User: How can a nanobody grip a surface where exposed leucines lie among acidic and basic side chains? The target is a protein-glutamate methylesterase from Acidobacteriota.

Target sequence: MAVREAQHNDSVEPGVINIAPAGQQMTVSRSTALKTTIRLSNHPPNMLHVPSVDVLMLSVAEAFRSSAMGIILTGMGSDGALGMKAILDAGGITVGQDAASCTVYGMPRTCAERGILQRVVPLERIPEQVLIATCYRRRA

Starting nanobody: QVQLQESGGGLVQPGGSLRLSCAASGDVDSIDLMGWYRQSPGKQRELVATIYKNGDTFHVYSVKGRFTISRENAKNAWYLQMNSLKPEDTGVYYCHALGLYIPSSWGQGTQVTVSS

Advisor: It has to cover nonpolar patches on a largely helical site while leaving the nearby charges with partners or access to water. All structures and binding outcomes here are computational estimates, and none has been measured. Numbering runs sequentially along each chain, without an antibody scheme. Each variant is compared with the template, the best design up to that point.

User: What does Asp56→Tyr do in the binder's CDR2?

Advisor: Asp56 rests against target Asn46 and Met47. The variant ranks lower. Tyrosine meets target His43, Pro44 and Pro45 instead, and the binder shifts. It gains backbone hydrogen bonds but loses other contacts, including the salt bridge from its Arg45 to target Glu62. The ring may fit only by displacing the binder.

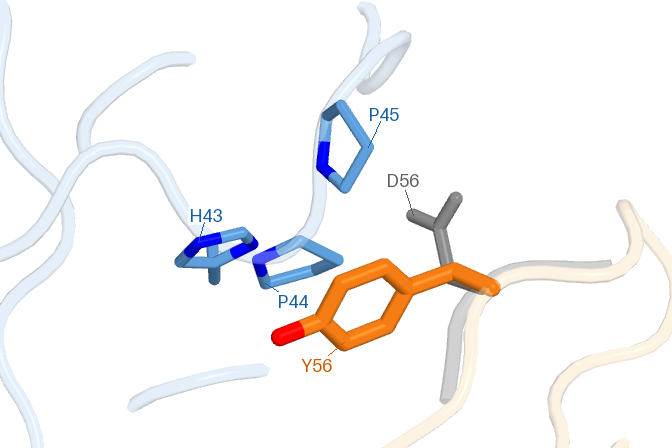
Asp56→Tyr, with the old binder laid onto the new pose, shows the old side chain in gray, the new in orange, and target His43, Pro44 and Pro45 in blue. These views use one predicted model apiece and draw its polar contacts as dashes; some don't hold up in repeat predictions, and the text doesn't count them.

User: And Leu100→Met in CDR3?

Advisor: Leu100 touches target Ala81, Leu82 and Arg114. The substitution is computed to be favorable, and this variant becomes the template. Methionine has the same neighbors, so the contacts alone do not explain the gain. Its flexible, unbranched chain may settle among them more easily.

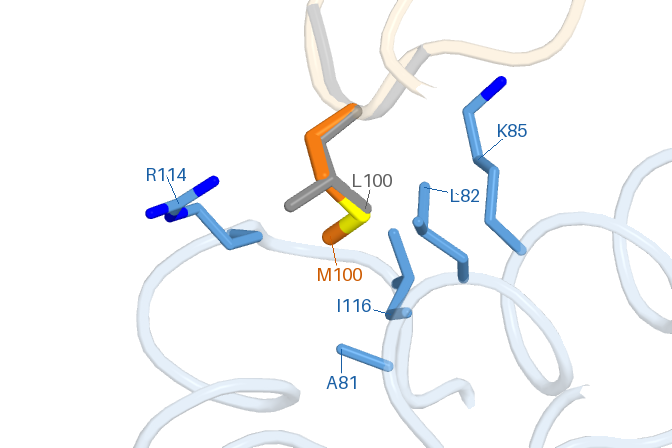
Leu100→Met is shown with target Ala81, Leu82, Lys85, Arg114 and Ile116.

User: What about Thr57→Met in CDR2?

Advisor: Thr57 hydrogen-bonds to target Asn46 through both backbone and side chain. The variant ranks about level, so the template keeps threonine. Met57 makes a backbone hydrogen bond to target His43 instead, and binder Ser104 gains one to target Asp89, perhaps offsetting the loss.

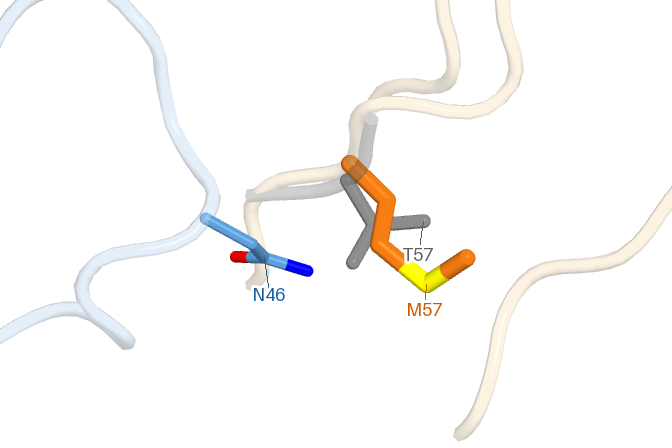
Thr57→Met appears beside target Asn46.

User: How does Tyr101→Trp fare in CDR3?

Advisor: Tyr101 lies against target Arg114 and hydrogen-bonds to it. Tryptophan is predicted to be tolerated, with no real gain, and is not carried forward. It still touches the arginine but lacks the hydrogen bond, which suggests that this bond contributes little.

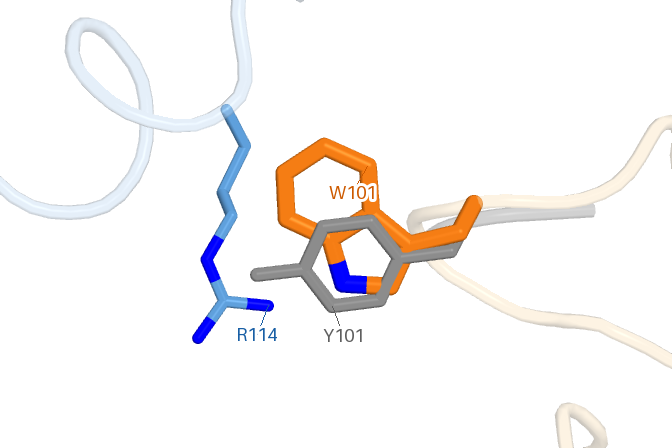
Tyr101→Trp is drawn with target Arg114.

User: What happens with Leu33→Phe in CDR1?

Advisor: Leu33 sits against target Leu58 and Leu82, both on helices. This variant ranks far lower. No reliable binding arrangement emerges, so the cause is uncertain, but a rigid aromatic ring may be too bulky for the space beside those leucines.

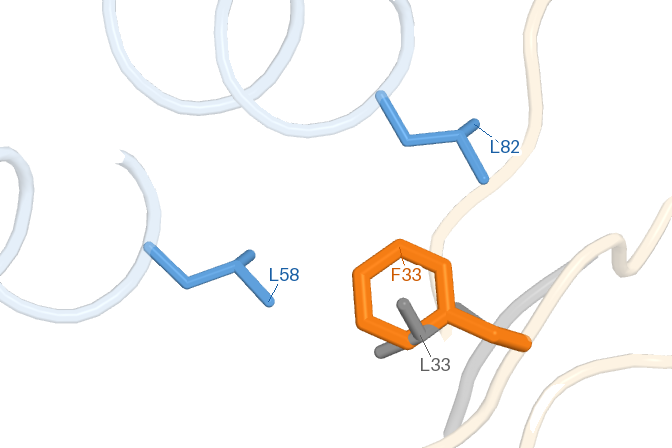
Leu33→Phe is shown near target Leu58 and Leu82.

User: And Leu98→Ile in CDR3?

Advisor: Leu98 contacts target Leu82, Lys85 and Ala86 along a helix. The substitution is computed to be roughly neutral, and leucine stays. Isoleucine retains only the Lys85 contact, so a similarly sized nonpolar residue apparently serves without reproducing the full fit.

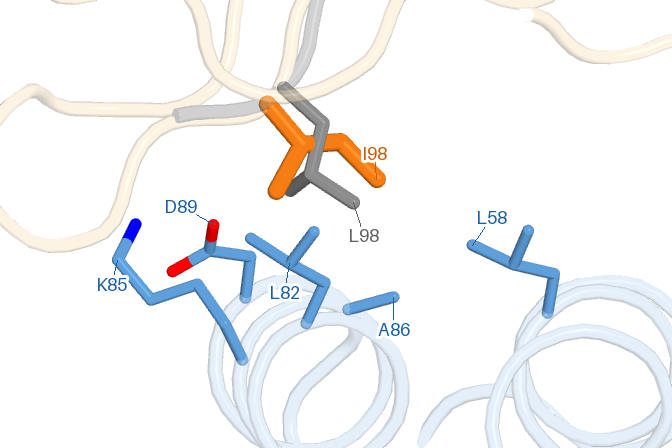
Leu98→Ile appears among target Leu58, Leu82, Lys85, Ala86 and Asp89.

User: What does Met100→Gln do?

Advisor: The template's Met100 lies against target Ala81, Leu82 and Arg114. Glutamine ranks about the same, leaving methionine in place. It gives up the Ala81 and Leu82 contacts but stays against Arg114 and hydrogen-bonds to it. A polar interaction may compensate for lost nonpolar contact, with an unbranched shape suiting the position in either case.

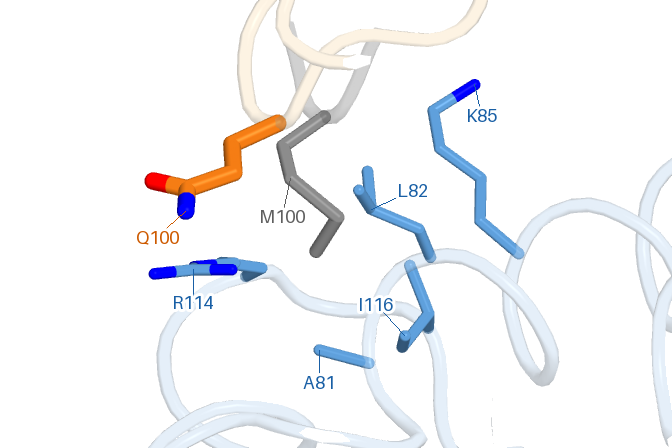
Met100→Gln is drawn with target Ala81, Leu82, Lys85, Arg114 and Ile116.

User: How about Asp32→Leu in CDR1?

Advisor: Asp32 touches target Leu82. The substitution is predicted to be severely damaging, and the binder cannot be placed with confidence. Leucine would seem a natural partner for Leu82, so that contact offers no explanation. Aspartate may instead help shape the loop or keep its edge solvated.

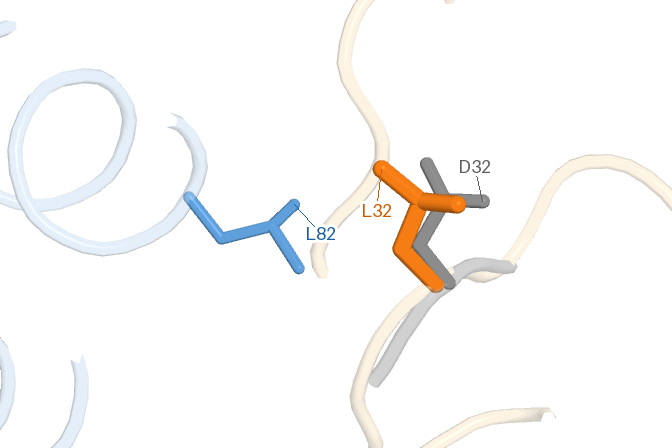
Asp32→Leu is shown by target Leu82, with the variant laid onto the template's pose.

User: What comes of Phe58→Tyr in CDR2?

Advisor: Phe58 covers target Gln25 and Thr27 on a strand and Val55 on a helix. Tyrosine is computed to be unfavorable. The ring keeps those partners, while binder Asp56 loses touch with target Met47. The added hydroxyl may be costly to bury or may nudge the loop.

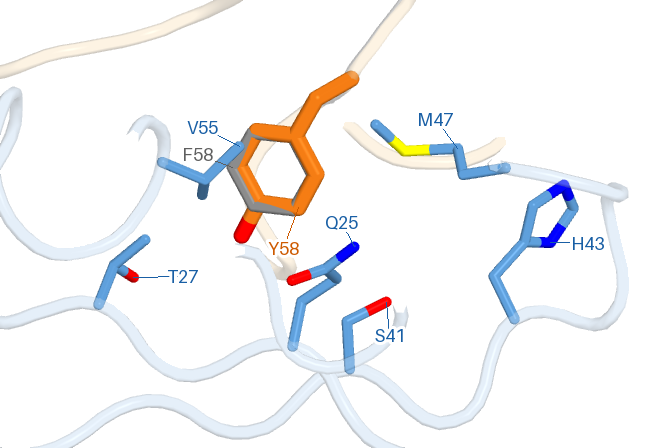
Phe58→Tyr appears with target Gln25, Thr27, Ser41, His43, Met47 and Val55.

User: And Ser104→Asp in CDR3?

Advisor: Ser104 touches target Asp89 and hydrogen-bonds to it. The variant ranks much lower. Aspartate remains against Asp89, but the hydrogen bond is gone and two negative charges now sit close together. Their repulsion is the likely cause.

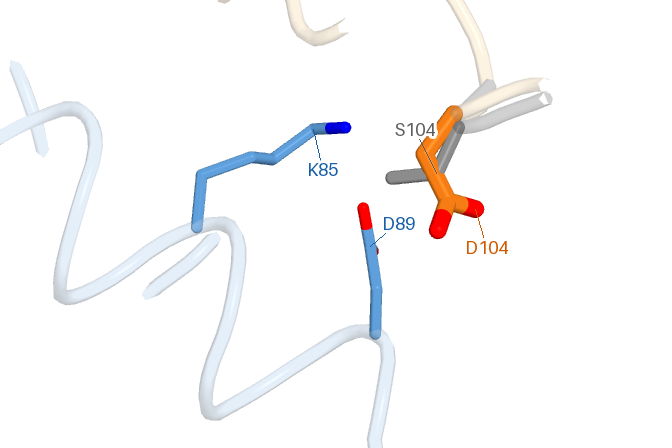
Ser104→Asp is drawn beside target Lys85 and Asp89.

User: What about Tyr52→Asp in CDR2?

Advisor: Tyr52 nestles against target Met47, Asp54 and Leu82, with a hydrogen bond to Asp54. This substitution is computed to be strongly unfavorable. The prediction gives no dependable complex, plausibly because the ring's broad contact disappears and a negative charge arrives near an acidic target residue.

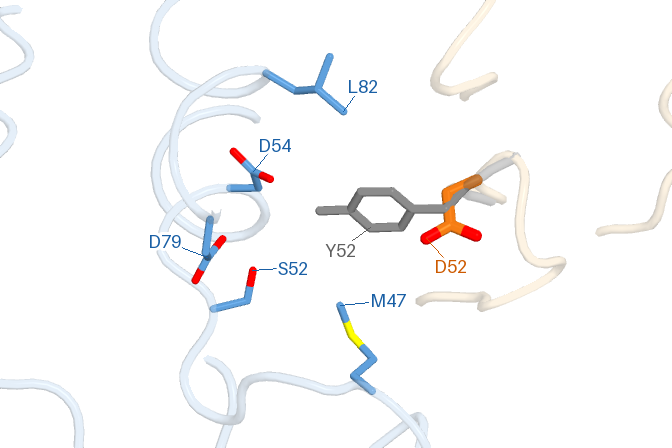
Tyr52→Asp is shown with target Met47, Ser52, Asp54, Asp79 and Leu82.

User: How does Leu98→Arg fare?

Advisor: Leu98 still rests on target Leu82, Lys85 and Ala86. Arginine is predicted to be highly damaging, leaving the binder's placement unresolved. Since isoleucine is tolerated, the trouble is probably a long, positive side chain on a nonpolar patch next to Lys85.

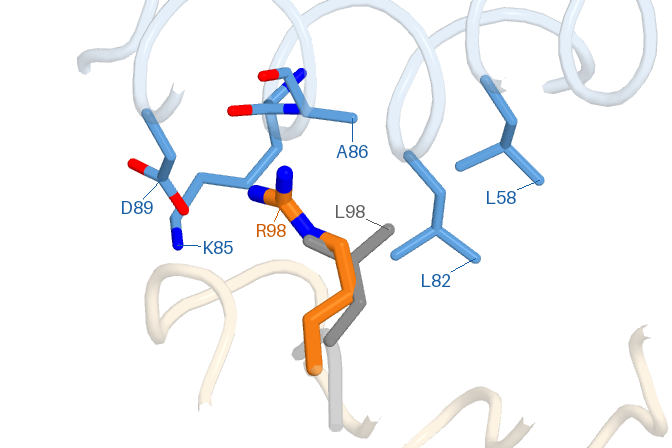
Leu98→Arg, laid onto the template's pose, appears with target Leu58, Leu82, Lys85, Ala86 and Asp89.

User: What does Tyr101→Asn do?

Advisor: Tyr101 offers target Arg114 its ring and a hydrogen bond. The ranking is essentially unchanged, and tyrosine stays. Asparagine only grazes the arginine. Together with the tryptophan variant, this suggests that the position carries little of the interface.

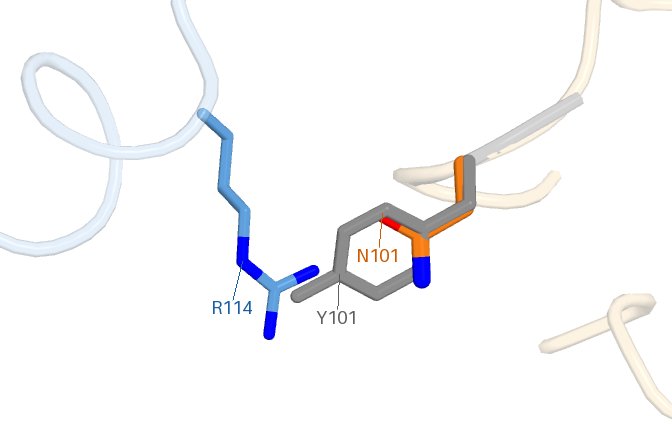
Tyr101→Asn is drawn near target Arg114.

User: And Thr57→Asn?

Advisor: Thr57 has its backbone and side-chain hydrogen bonds to target Asn46. The variant ranks higher and becomes the template. Asn57 lies against Asn46, and their backbones share a hydrogen bond. Elsewhere, binder Gln44 gains a hydrogen bond to the backbone of target Glu62, and binder Thr50 reaches target Leu58. The benefit may come from a subtle reseating that methionine does not produce.

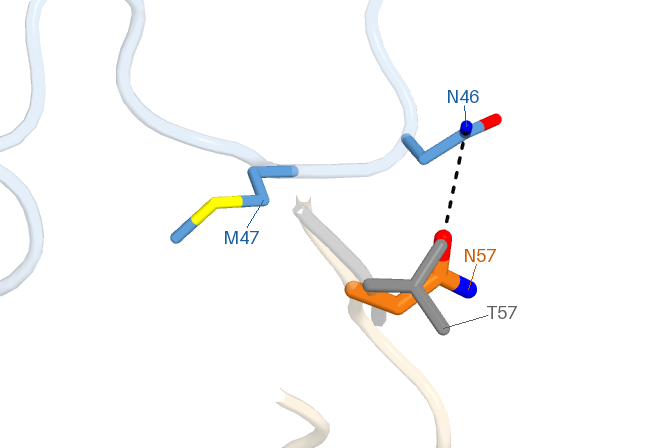
Thr57→Asn appears beside target Asn46 and Met47.

User: What happens with Thr50→Gln in CDR2?

Advisor: Thr50 now touches target Leu58. With glutamine the design ranks far lower, and no trustworthy arrangement is found. A longer polar side chain may crowd the leucine and bury an amide without a partner.

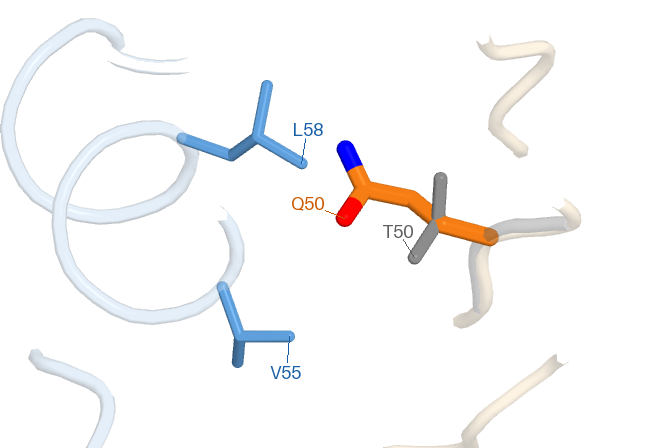
Thr50→Gln, laid onto the template's pose, is shown with target Val55 and Leu58.

User: Which design is best overall?

Advisor: The one carrying Leu100→Met and Thr57→Asn. It ranks far higher than the starting nanobody, although its predicted interface is only moderately confident.

Final sequence: QVQLQESGGGLVQPGGSLRLSCAASGDVDSIDLMGWYRQSPGKQRELVATIYKNGDNFHVYSVKGRFTISRENAKNAWYLQMNSLKPEDTGVYYCHALGMYIPSSWGQGTQVTVSS

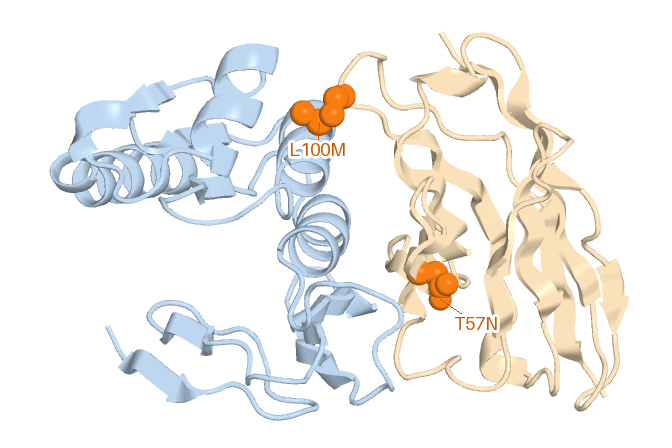
The whole final complex shows the target in pale blue and the binder in pale orange, with binder Asn57 and Met100 as orange spheres.

User: What does this target want from a binder?

Advisor: The predictions favor closely fitted side chains over target Leu58 and Leu82: binder Leu33, a compact Thr50, and leucine or isoleucine at 98. They also favor keeping binder Tyr52 against target Asp54, an unmodified phenyl ring at 58, a hydrogen-bond donor at 104 facing target Asp89, and binder Asp32, whose role is unclear. Asparagine is the preferred residue of those tried at 57, an unbranched methionine or glutamine suits 100, and 101 is permissive.

On the binder, the predictions disfavor aspartate at 52 or 104, arginine at 98, leucine at 32, an added hydroxyl at 58, and bulkier replacements at 33, 50 and 56.